# Mutating a minibinder against a NifU-like protein

The target, a Mycoplasmatota NifU-like protein or one domain of it: MNYSNALIRRQIIIDYYQNPKNFIKEPISDPNYKVIKTKSDSCADQFDLYLLIKDDLLVDLKFSGSGCIISQTTFDFLSKYLINKKLDEVKKLLSAYLEFIFKDVKNPLLAEEFDIFSSVHMQSNRIICATINAKALNEYLTKE

The starting binder, 68 residues long: NRDVRFMTIEELEREMRELREMMRSIREALRRLRSSGGHPEFARYLISLYFRIRRQFREAEREYIRQL

A model of the two together, with the target as the first chain:
Amino acid sequence: MNYSNALIRRQIIIDYYQNPKNFIKEPISDPNYKVIKTKSDSCADQFDLYLLIKDDLLVDLKFSGSGCIISQTTFDFLSKYLINKKLDEVKKLLSAYLEFIFKDVKNPLLAEEFDIFSSVHMQSNRIICATINAKALNEYLTKE
Amino acid sequence: NRDVRFMTIEELEREMRELREMMRSIREALRRLRSSGGHPEFARYLISLYFRIRRQFREAEREYIRQL
């Protein structure tokens, strides 16, 4: 497995937490964005997801709120791979990601760099954090 | 993030070994990303991380030499 060095994985997580790409401080007020509110089952994490969908394409994905370093970082990292994909591909990527987090099951659809999160499945509290935003997005897209 | 001026020679040797191993791991990751067509933003990030780790290694190395 690439990224087996725990110090590297930890540093990557910290760096992405400090300099996120798609985690935003201010809510998006543009009415063309769909807003999804996440619910906390076992933790205080609260996020809103902002989706811009045009012609079955996820043109933009942002999120705001507060939560643990894992919940913010994993979704920020994942979001890079979802933007500019067709919704059916986004759903496939989300399913592959969730299976990877829950069961450590590798899928060719997931880029190798997702291995930085390979240890999350060993800790149930981290599984919750790593999946709260992805589950909410996947549930929304599946009902559509 | 540790201040190398307060490390013993043995601690510095360990730190240098760890940093060297981290640099090797990052170089391997970059080689695989190049061949597999990995995400360009992540590749740029790993390059910056590599040079940050190299600076830490050089700082530890300078202090190690100073203590000899």

The site was largely helical, with hydrophobic target residues (Y3, L7, I8, I12, Y16, F77) alongside acidic ones (D15, E112, E113) and lysines (K21, K80). The binder met it with two helices and their connecting loop. All structures and binding effects here were computed, not measured.

## 1. A29E

Relative to the starting design, the predicted outcome for A29E was a large loss. In helix 1, A29 had rested against target Y3; with glutamate, the binder could not be placed reliably. A charge was probably costly beside this hydrophobic surface. The start remained the working design.

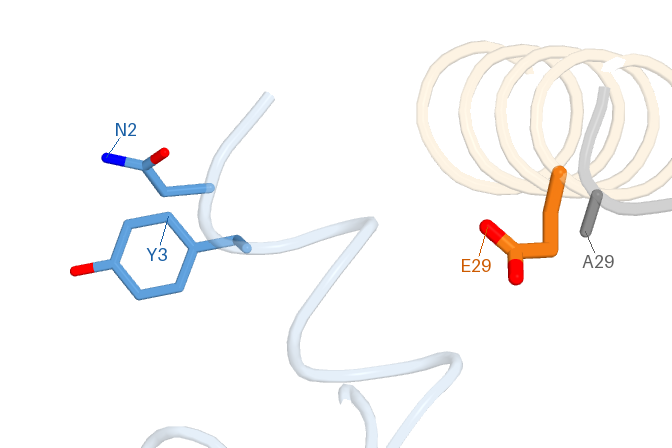
A29E near target N2 and Y3, with the old side chain gray, the new one orange and target residues blue. Only one of the repeated predictions is pictured each time, with dashes for its possible hydrogen bonds; the text goes by what most predictions agree on, which may be fewer bonds.

## 2. R32H/L49K

R32H/L49K made for a far worse predicted binder and was dropped. R32, in helix 1, had hydrogen-bonded to target N2 and formed a salt bridge with target E112, while L49, in helix 2, grazed target I8, Q11, I12 and D15. No convincing complex emerged. Either losing arginine's reach or putting lysine beside the isoleucines could have been responsible.

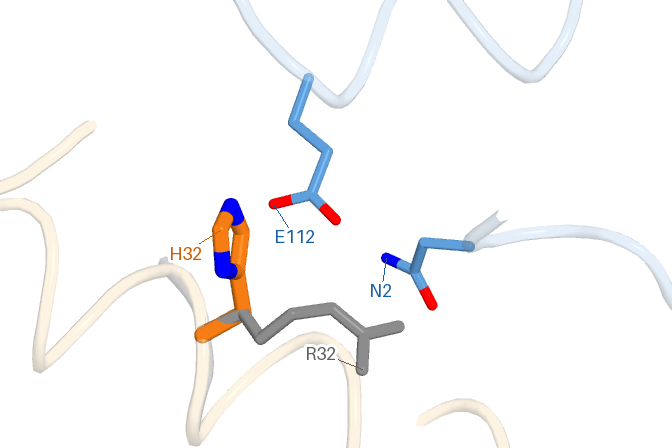
R32H overlaid on the earlier pose, with target N2 and E112.

## 3. E41K/L49H

Following E41K/L49H, modelled binding was severely impaired, and the pair was discarded. E41, in helix 2, had paired with target K21 and K80 and hydrogen-bonded to target Y16. The variant's placement was uncertain, but reversing a charge beside two lysines plausibly caused repulsion. The more polar histidine at 49 may have contributed.

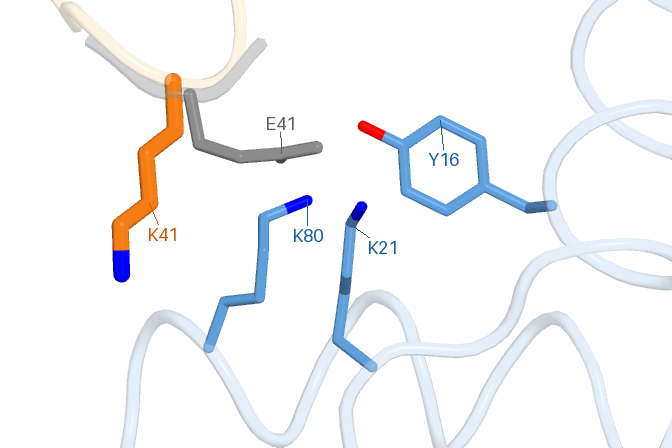
E41K overlaid on the earlier pose, with target Y16, K21 and K80.

## 4. H39D

Next to the working design, H39D was predicted to bind better, and it was kept. The loop histidine had leaned on target K80 and Y81; aspartate made a salt bridge with that lysine. This apparently outweighed both the nearby negative charge of target E113 and the loss of binder E41's hydrogen bond to target Y16 and packing against target K21.

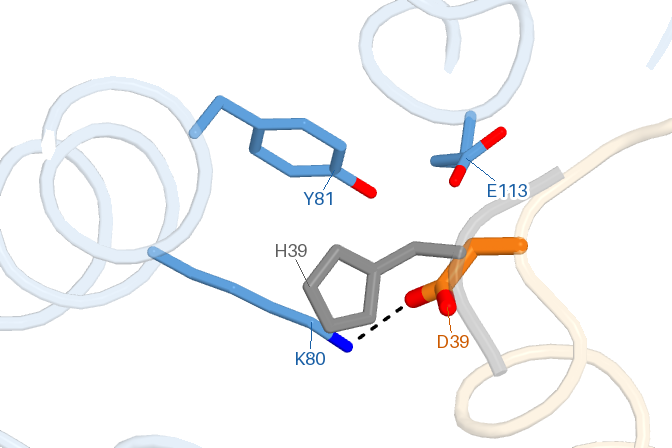
H39D with target K80, Y81 and E113.

## 5. E18D/E21G/A29M

Once E18D/E21G/A29M was introduced, predicted binding tightened, and all three helix 1 mutations were carried forward. D18 added target Y3 to the existing contact with target L7, position 21 stayed marginal, and M29 reached target I12 instead of Y3.

Binder S25 gained a hydrogen bond to target N5, and binder L33 met target E112 and E113, although binder R32 and F42 lost some packing. Methionine seemed to suit this surface better than glutamate had, but its contribution was not isolated.

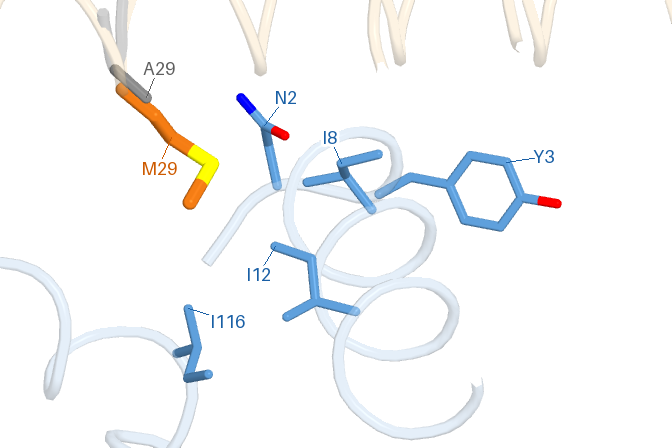
A29M with target N2, Y3, I8, I12 and I116.

## 6. D18M/R52T

Under D18M/R52T, computed affinity fell sharply, so neither was kept. M18 held target L7 but lost Y3, and T52, in helix 2, could not replace arginine's salt bridge to target D15. Binder S25 also lost its hydrogen bond. The missing bridge was a likely cause, though the two mutations could not be separated.

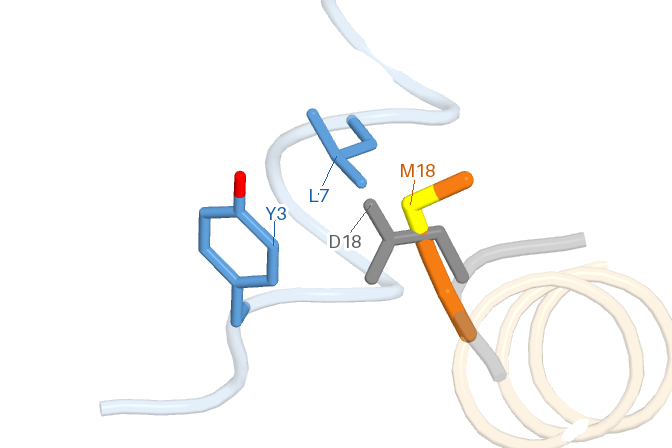
D18M with target Y3 and L7.

## 7. S25D/L33M

The predicted outcome for S25D/L33M was a loss, leaving the working design unchanged. Where S25 had hydrogen-bonded to target N5, aspartate bonded to that residue's backbone and to target S4. Further along helix 1, M33 kept target E113 but lost E112, and binder M29 left target I12. The new hydrogen bonds may not have repaid the lost packing.

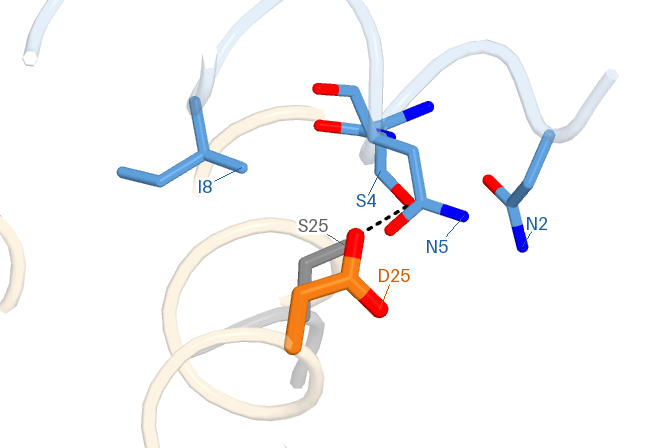
S25D with target N2, S4, N5 and I8.

## 8. I26V/L68A

I26V/L68A made for a better predicted binder and became the working design. In helix 1, valine sat against target I8 as isoleucine had, while terminal residue 68 had no lasting target contact in either form. Binder R32 and L33 lost packing against target E112. These contacts did not explain the gain.

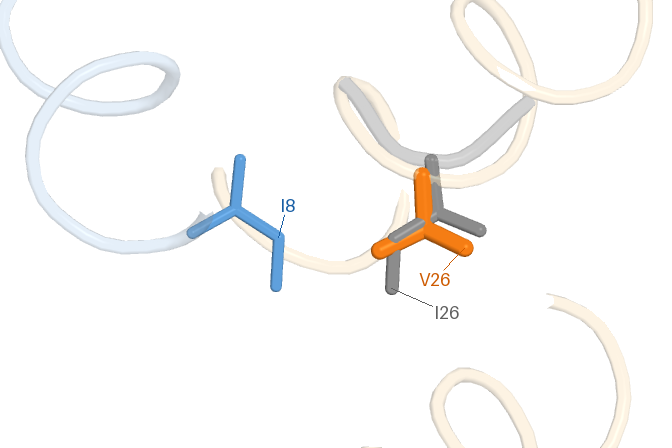
I26V with target I8.

## 9. E15A

Following E15A, modelled binding was essentially unchanged, and the mutation was left out. Neither side chain at this helix 1 position engaged the target, consistent with the charge mattering little.

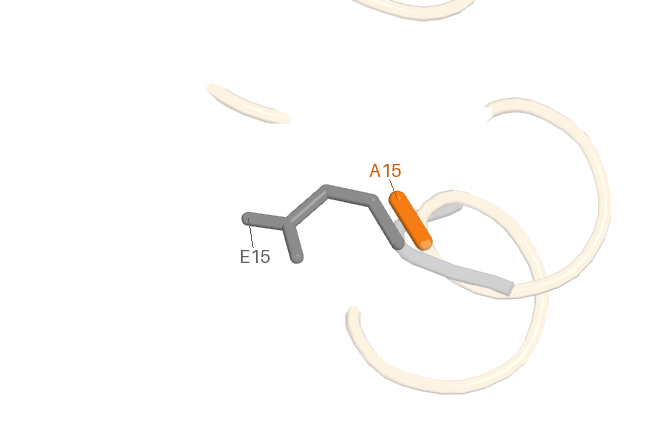
E15A, with no target residue near enough to draw.

## 10. I65R

Compared with the working design, I65R was predicted to bind better and was adopted. Neither isoleucine nor arginine, near the end of helix 2, touched the target consistently, so direct contacts offered no explanation.

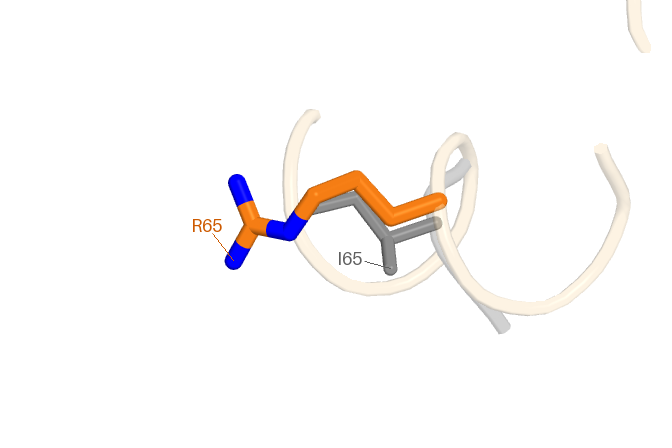
I65R, with no target residue near enough to draw.

## 11. S25A

With S25A in place, predicted binding was neither clearly tighter nor weaker, and serine stayed. Serine had hydrogen-bonded to target N5 and touched target I8; alanine rested on target S4 instead. The hydrogen bond thus looked dispensable, at least with a small replacement.

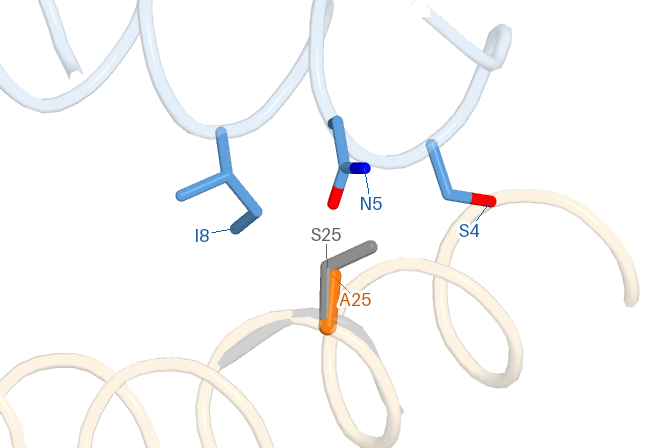
S25A with target S4, N5 and I8.

## 12. I53V

Under I53V, computed affinity hardly moved, and isoleucine was retained. Both side chains only brushed target I8 from helix 2. Binder S25's hydrogen bond to target N5 disappeared, again at no evident cost.

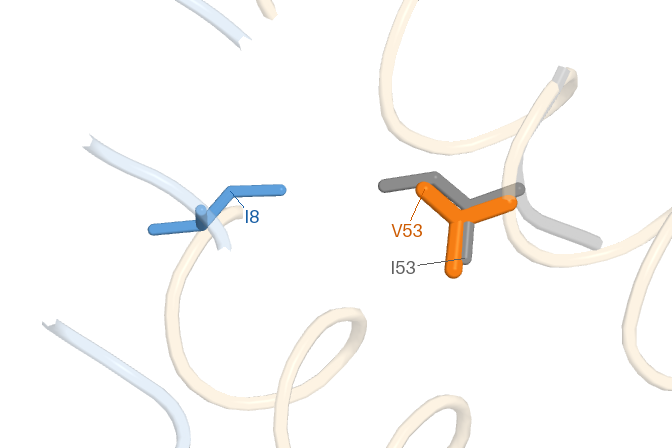
I53V with target I8.

## 13. G21K/R52K

The predicted result of G21K/R52K was a large loss, and it was rejected. Binder position 21 gave up a faint contact with target S4, and binder D18 lost target Y3. Despite keeping the positive charge, K52 made no salt bridge to target D15 and merely grazed target Q11. Together with design 6, this suggested a need for arginine's longer reach and forked guanidinium group, although position 52 was never changed alone.

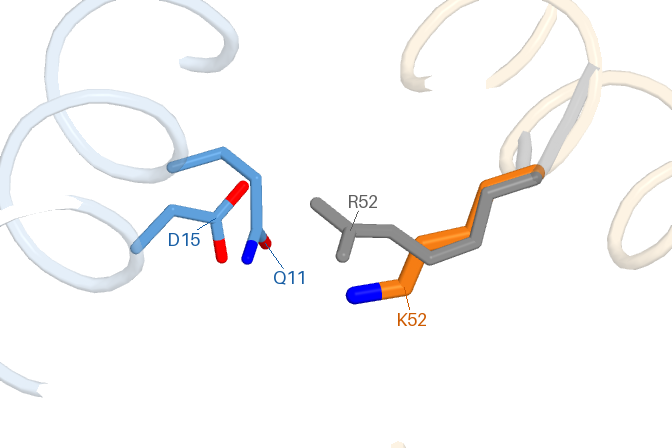
R52K with target Q11 and D15.

## 14. S25L

S25L made for a worse predicted binder and was set aside. Leucine lay against target S4 and N5, giving up serine's hydrogen bond and its contact with target I8. Since alanine had lost both without penalty, bulk was the likelier problem.

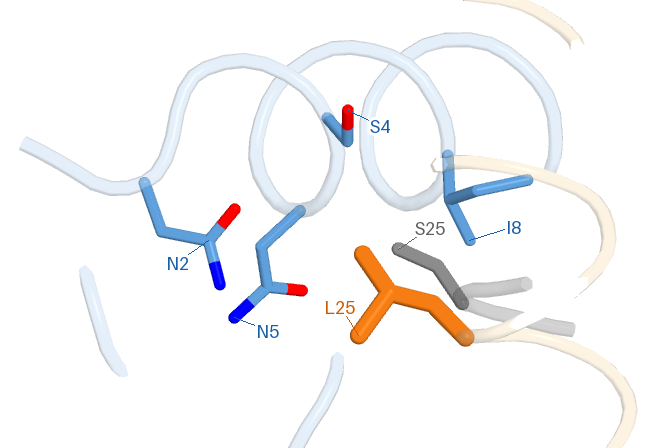
S25L with target N2, S4, N5 and I8.

## 15. F42L/L49D

After F42L/L49D, modelled binding was greatly impaired, and both mutations were dropped. In helix 2, F42 had nestled among target I12, Y16, F77 and E113, and L49 by now lay against target I8. The variant had no dependable binding mode. Removing the aromatic ring could have left a gap, while aspartate would be costly to strip of water beside isoleucine; either might have sufficed.

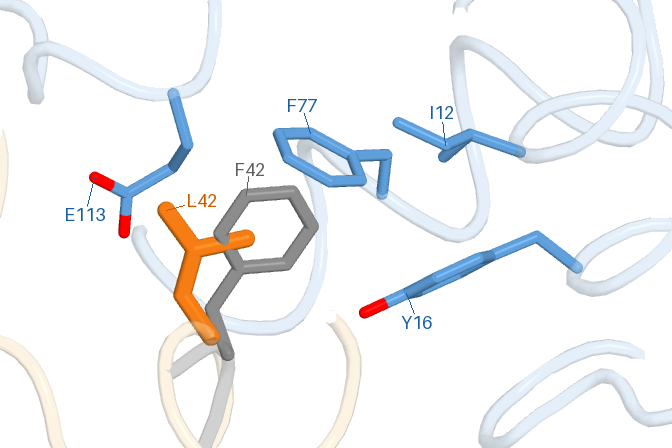
F42L overlaid on the earlier pose, with target I12, Y16, F77 and E113.

## 16. R32K

Next to the working design, R32K was predicted to bind about equally well and was not taken up. Lysine touched target E112 without reproducing arginine's salt bridge, suggesting that this bridge contributed little.

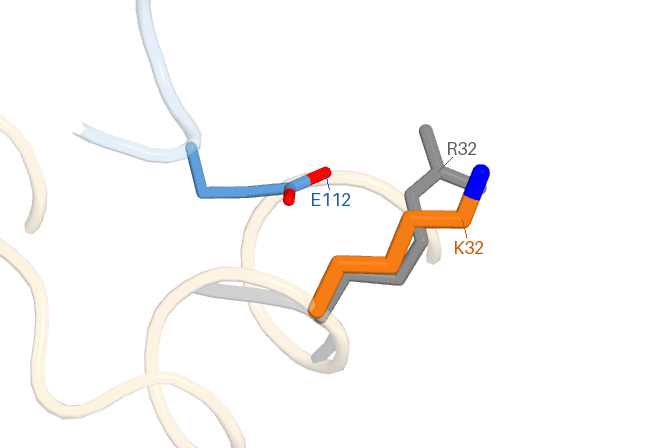
R32K with target E112.

## 17. G21R/G38R

Once G21R/G38R was introduced, predicted binding weakened, and the working design stood. R21 lost glycine's slight contact with target S4. In the loop, G38 had only skimmed target E113, whereas arginine formed a salt bridge with it and touched target Y81 and A111.

Meanwhile, binder D18 lost target Y3, binder S25 lost its hydrogen bond, and binder M29 traded target I12 for Y3. The loop may have gained its contacts at the expense of helix 1.

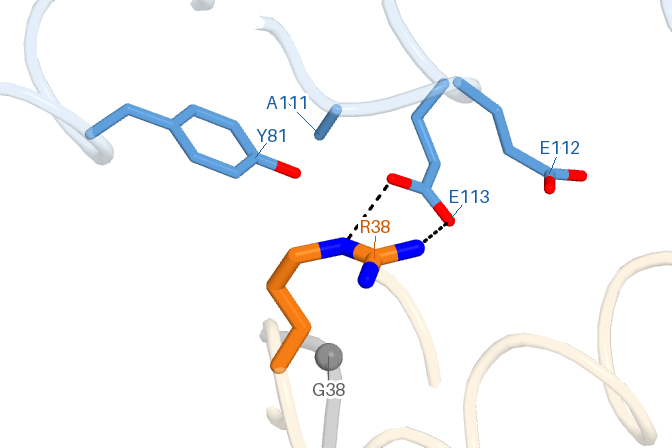
G38R with target Y81, A111, E112 and E113, the old binder overlaid on the new pose.

## The final design

Design 10 was the best overall, with far better predicted binding than the start. It carried E18D/E21G/I26V/A29M/H39D/I65R/L68A.

Its sequence: NRDVRFMTIEELEREMRDLRGMMRSVREMLRRLRSSGGDPEFARYLISLYFRIRRQFREAEREYRRQA

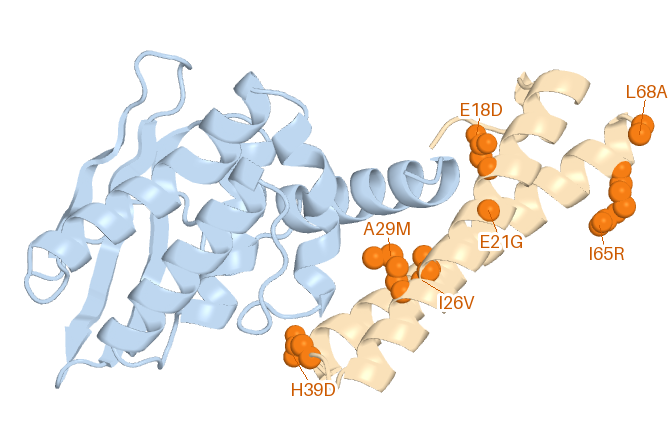
The final complex, with the target pale blue, the binder pale orange and side chains that differ from the start as orange spheres.

## What this target wants

The predictions favored hydrophobic side chains over target L7, I8, I12, Y16 and F77: binder M22, V26 and M29 from helix 1, and F42, Y45 and L49 from helix 2. Around them, they favored complementary charges, with acidic binder D39 and E41 facing the target's lysines and binder R52 facing target D15, which also accepted a hydrogen bond from binder Y45. Of these, only positions 29 and 39 were mutated alone, and M22 and Y45 were never varied.

Binder position 25 did best with a small residue, serine or alanine, while 32 accepted arginine or lysine. I65R and the I26V/L68A pair were favored for reasons the contacts did not reveal.

The predictions argued against glutamate at binder position 29 and bulk at 25. Less certainly, because the mutations came in pairs, they disfavored polar or charged residues at 49, basic residues at 21, reversing the charge at 41, and replacing F42 or R52.